Mutations in a minibinder against an HNH endonuclease

The target was an HNH endonuclease from Bacillota, possibly a single domain of it: MHDIQESIKAQRKYCEEHQDPHFAPNDGRCWSCNQNIYVPGHHVWKGKSDGRESSGITVEKAGRELVTGCPHCFRSYCD

The starting binder was: SRRRRRARRALRRFSRIARSQPLSEDVEEKARNIERVGEKAIEKGPSRKKLLALRADLRVLRNRGYHELASALEELIKELKKMQ

Predicted starting complex, target first:
């Protein structure tokens, strides 16, 4: 399930529980490609869309994994 | 440098293994994120945040059962740490 607000809450809880840094944008909006990481989108590689769809991060994944980069443009958030 | 070359070899091995098997869409996306972090760490030097991010990705690959890919990532992390 994709739900931006629930994913934001889930990722914060995950980071608190695991004492991991919260790398993801606070509102889920990728500052590199402007897509929201918590919903489906499209691949962007070196500023160009290649037409492929990208999955976005589900609420379930946001609750069980540290989000370290964008699923759409692959930009890392650990810089 | 010798350390940079070793890290690049490890990254190429990771990429080779990722291409050698079918990956779910989300794991393919994660593998591409890992490649970008690895390339940046090789070019500009590893940082604590980059290494933490790669170690978190390692946990995901292990938990999802991608053991050969996880082993390649672990080796990349080891080589990057030697560059510090």

All structures and effects on binding described here were predicted by computation, and none was measured.

1. The first trial changed K to I at position 30, in the binder's second helix, and the design ranked far lower than its parent, the starting sequence. K30 had only grazed target E65, L66 and T68, yet with isoleucine the binder could not be placed reliably. Such light contacts did not explain so large a fall, although a positive charge near E65 may have mattered.

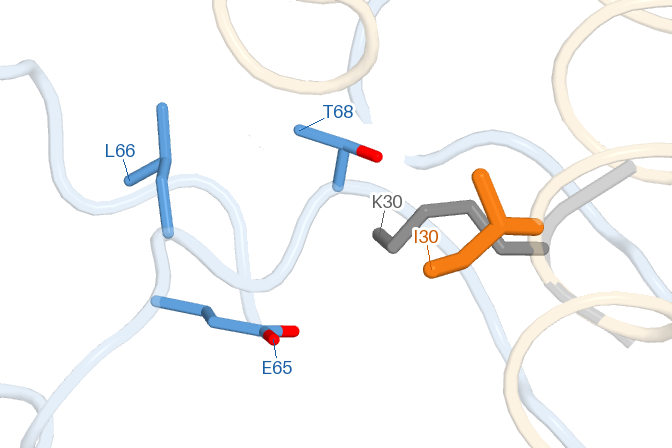
K to I at position 30, with the old side chain in gray, the new one in orange, and target E65, L66 and T68 in blue. Here and below, any dashes link polar atoms that lie close in one sampled model; the description keeps to bonds found in a majority of the models.

2. With R to Q at position 59, in the third helix, the modelled interface deteriorated. Arginine had formed a salt bridge with D20 in a target loop, whereas the shorter, neutral glutamine found no lasting partner. Losing that charge pair was the likely cause, and R59 was retained.

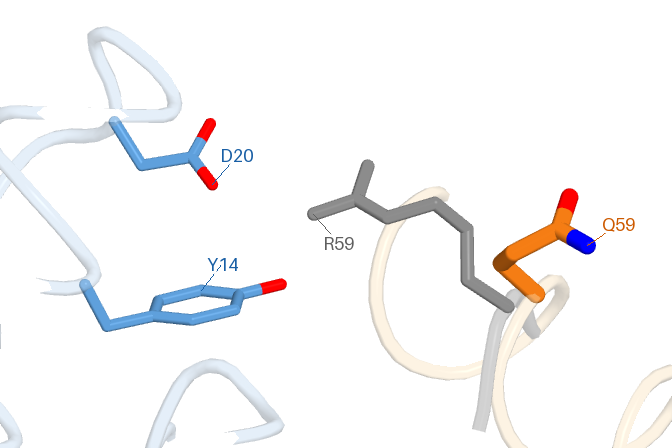
R to Q at position 59, with target Y14 and D20.

3. R to T at position 36, in the second helix, came together with K to R at position 49, in the third. The design ranked higher and became the parent. R36 had lain against target W45 and F74 and hydrogen-bonded to the C73 backbone; threonine bonded to the F74 backbone instead. R49 preserved the lysine's packing against target F23 and C78 and added a hydrogen bond to the C78 backbone. Neither mutation could be credited separately.

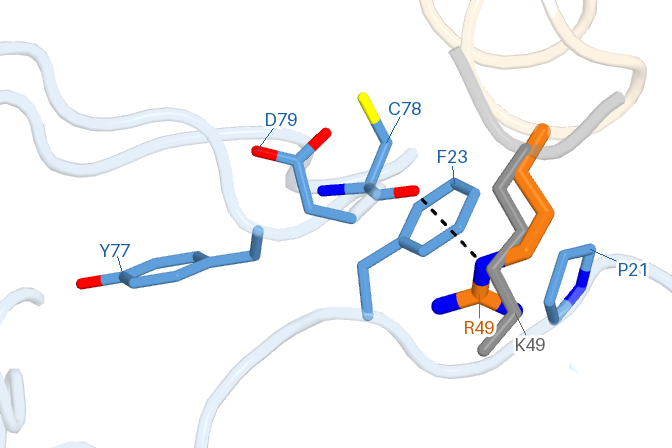
K to R at position 49, with target P21, F23, Y77, C78 and D79.

4. V to A at position 37, in the second helix, was expected to give a stronger binder and was carried forward. Valine had rested on target C78, while alanine merely brushed S76. Binder D57 gained packing against target T68, although binder K40 lost its salt bridge to D79 and R49 its bond to the C78 backbone. The smaller residue may have let the helices settle more comfortably on the target.

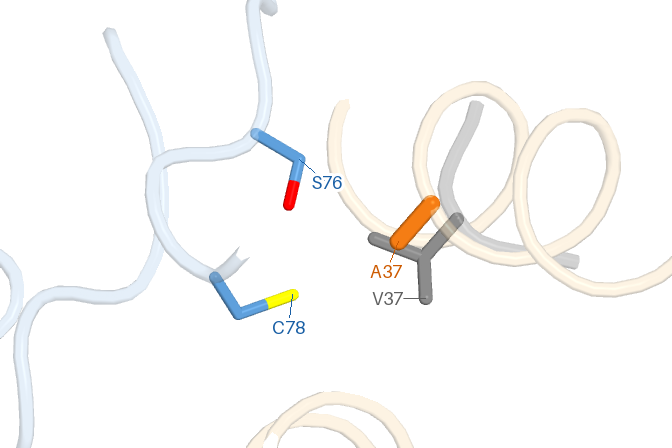
V to A at position 37, with target S76 and C78.

5. Combining E to H at position 25 with A to Y at position 37, both in the second helix, lowered the ranking. Histidine exchanged contacts with target S55 for packing on S54 and a bond to the E53 backbone. Tyrosine hydrogen-bonded to target T68 and G69 and reached S76 and C78, but binder T36 lost its bond to the F74 backbone. Bulk at position 37 may have disturbed the neighbouring fit, though either mutation could have been responsible.

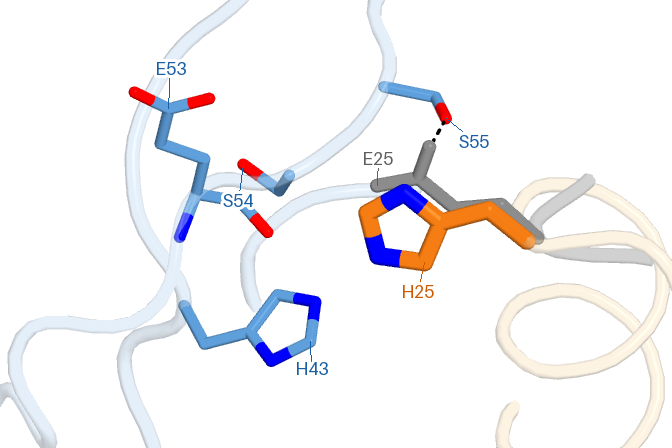
E to H at position 25, with target H43, E53, S54 and S55.

6. After N to W at position 33, in the second helix, the design ranked far below the parent. Asparagine had nestled against target G69 and F74 and hydrogen-bonded to the backbone of C70 and F74. Tryptophan yielded no dependable model of the complex, probably because its large ring could neither fit against this loop nor reproduce the amide's bonds.

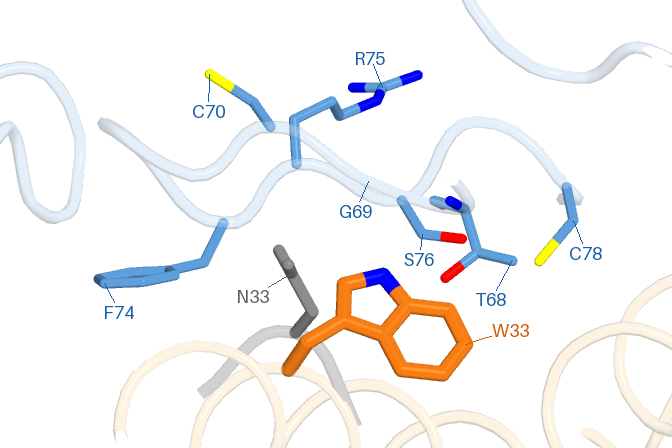
N to W at position 33, with target T68, G69, C70, F74, R75, S76 and C78.

7. D to F at position 57, in the third helix, was predicted to make a much weaker binder. Aspartate had both touched and hydrogen-bonded to target T68; with phenylalanine, the binder's placement became uncertain. A bulky nonpolar ring was presumably a poor substitute for a small hydrogen-bond acceptor.

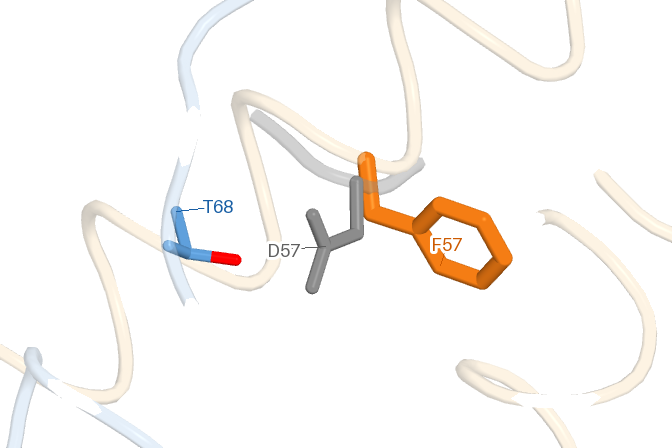
D to F at position 57, with target T68.

8. The mutation K to Y at position 50, in the third helix, made the modelled interface deteriorate sharply. Both side chains leaned on target C78, and the differences lay elsewhere. Binder N33 traded its contacts with target G69 and C70 for R75 and S76, and binder T36 lost its bond to F74. The ring may have displaced the second helix, a cost that a restored salt bridge from binder K40 to target D79 did not offset.

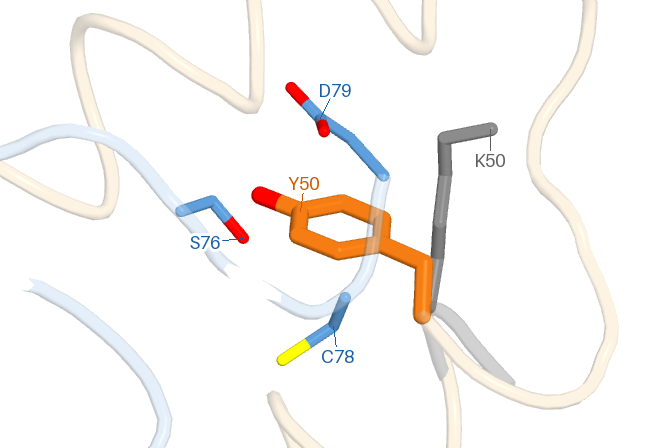
K to Y at position 50, with target S76, C78 and D79.

9. E to R at position 29 reversed a charge in the second helix, and the design ranked far lower. Arginine still lay against target P71 and F74 but lost the glutamate's packing on S55 and its bond to that residue's backbone. New salt bridges from binder K40 and R64 to target D79 and E65 did not compensate, suggesting that this loop needed a hydrogen-bond acceptor.

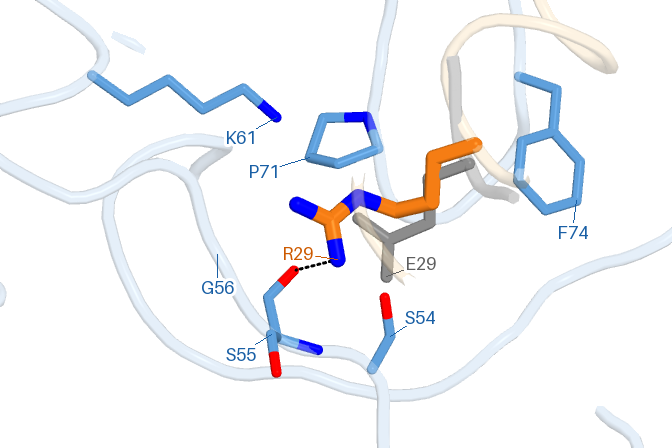
E to R at position 29, with target S54, S55, G56, K61, P71 and F74.

10. K to H at position 30 and A to I at position 37 together gave what was expected to be a weaker binder. In this parent K30 formed a salt bridge with target E65, which histidine replaced with hydrogen bonds to K61 and E65. Isoleucine reached target C78, but binder N33 and A53 lost their packing on F74 and F23, respectively, and binder D57 lost its bond to T68. This was consistent with crowding at position 37, without isolating it.

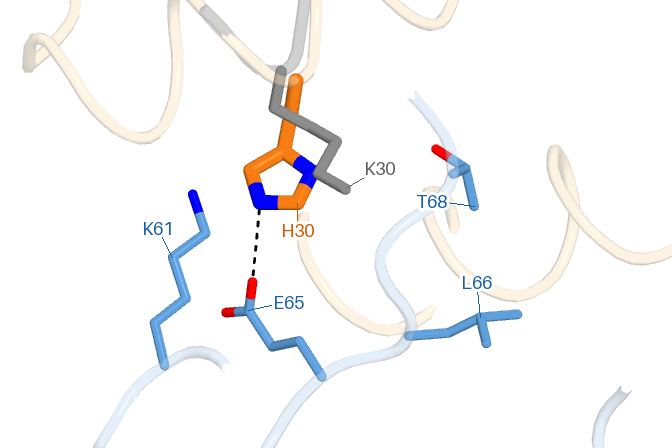
K to H at position 30, with target K61, E65, L66 and T68.

11. The design with D to E at position 57 ranked lower than the parent. Glutamate kept the charge and the hydrogen bond to target T68 but no longer packed against it. Side-chain length therefore appeared to matter here.

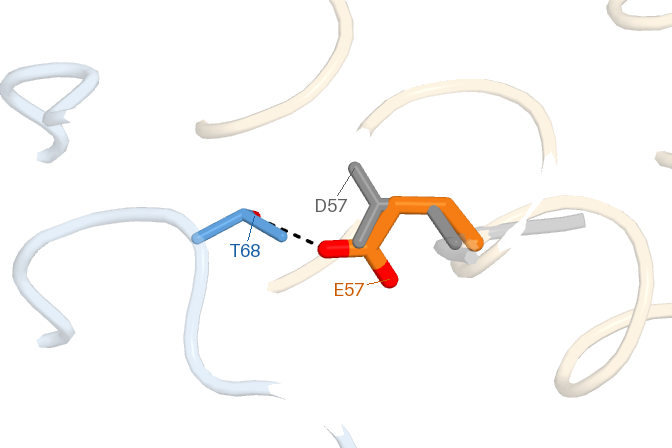
D to E at position 57, with target T68.

12. E to A at position 28, in the second helix, was paired with A to F at position 53, in the third, and the ranking fell steeply. No reliable bound arrangement emerged. E28 had made only glancing contact with target R52, whereas A53 had been tucked against F23, T68 and C78. Overfilling that space seemed the likelier cause, although neither mutation was tried alone.

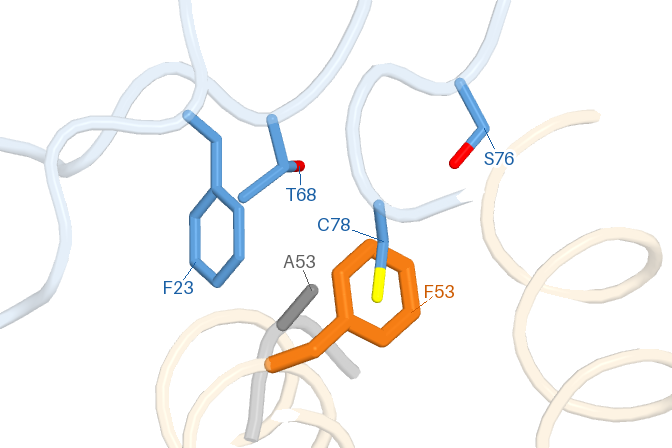
A to F at position 53, with target F23, T68, S76 and C78.

13. With E to M at position 29 and R to N at position 64, the latter in the third helix, the modelled interface deteriorated greatly. Methionine maintained contact with target P71 and F74 but lost S55, as arginine had in trial 9. Asparagine removed a like-charge approach between binder R64 and the target's own R64, and made no stable contact itself. The pattern again pointed to the S55 backbone bond, though position 64 may have contributed.

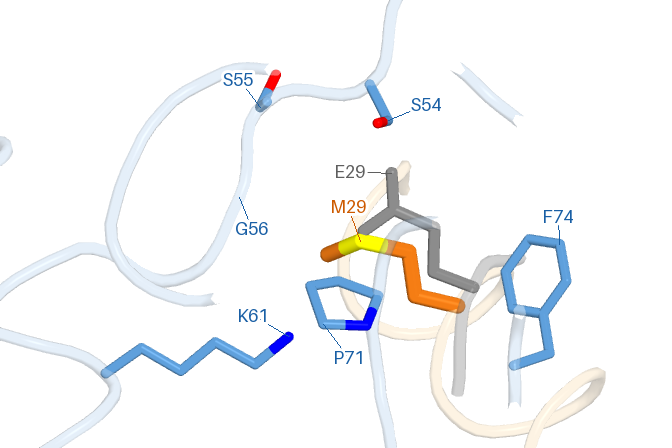
E to M at position 29, with target S54, S55, G56, K61, P71 and F74.

14. K to R at position 50 improved the modelled interface, and this design became the parent. Arginine kept the packing against target C78 and added a salt bridge to D79. Its longer reach and broad charged group probably let it engage both residues at once.

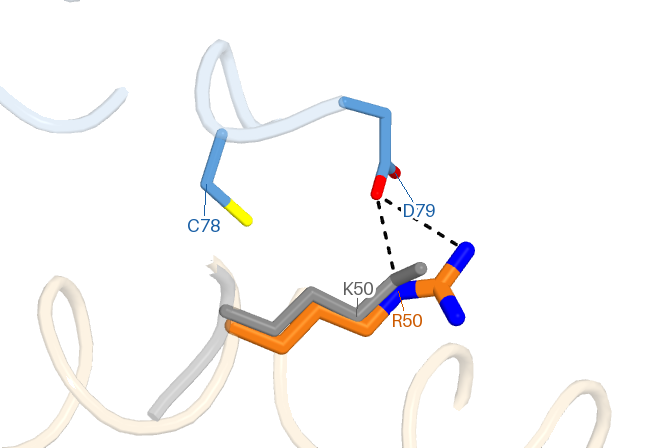
K to R at position 50, with target C78 and D79.

15. D to Q at position 57 was expected to weaken binding relative to the new parent. Like glutamate, glutamine bonded to target T68 without packing against it. Farther away, binder E29 left target S54 and S55 for a salt bridge with K61, while binder E25 took over the bonds to S55. Both longer polar residues had thus fallen behind aspartate, suggesting that its compactness suited this site.

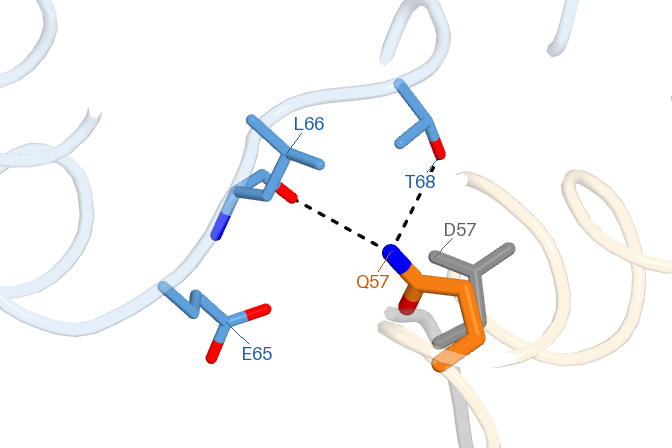
D to Q at position 57, with target E65, L66 and T68.

16. L to I at position 52, in the third helix, left the ranking essentially unchanged, and the parent was kept. Both isomers rested against target P21 and F23, so this nonpolar patch appeared to tolerate either branching pattern.

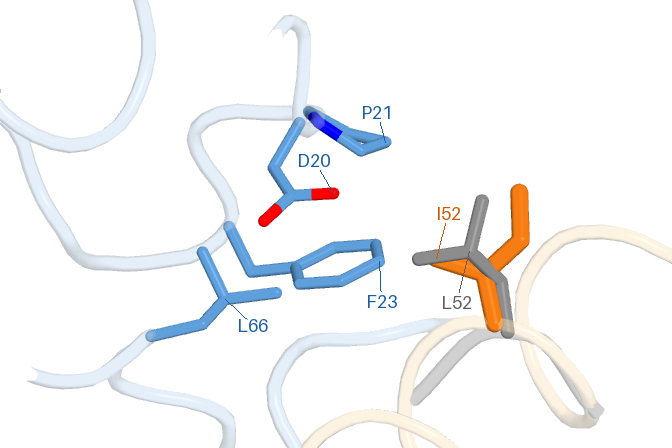
L to I at position 52, with target D20, P21, F23 and L66.

The best design came from trial 14 and carried R to T at position 36, V to A at position 37, and K to R at positions 49 and 50. It ranked far higher than the start, and its interface was predicted with confidence. Its sequence was: SRRRRRARRALRRFSRIARSQPLSEDVEEKARNIETAGEKAIEKGPSRRRLLALRADLRVLRNRGYHELASALEELIKELKKMQ

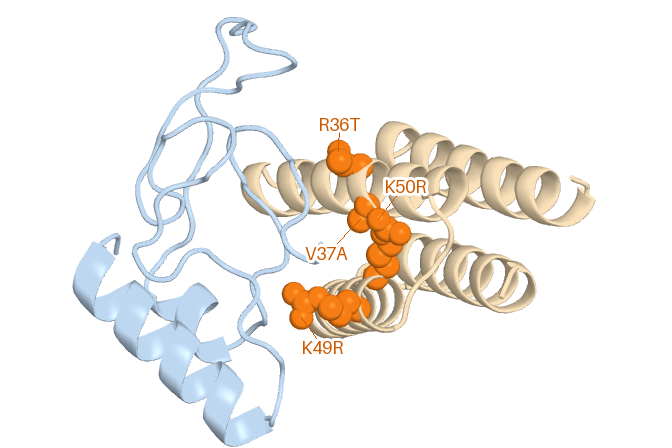
The final complex, with the target in pale blue, the binder in pale orange, and side chains that differ from the start as orange spheres.

The predictions favored a binder whose second and third helices fitted closely against the target's loops. In the second helix, this meant polar side chains able to bond to the target backbone: glutamate at position 29 for S55, asparagine at 33 for C70 and F74, and threonine at 36 for F74, the last tested only alongside R49. Alanine was preferred at 37, and lysine at 30.

In the third helix, the predictions favored arginines at 50 and 59, facing target D79 and D20, and a short aspartate at 57 against T68. Binder R49, a small A53, and either leucine or isoleucine at 52 covered the surface around target F23. The changes to avoid were removing the acceptor at 29 or the charge at 30 or 59, lengthening residue 57, and placing aromatic rings at 33, 50 or 57. Paired mutations suggested the same caution about bulk at 37 and 53.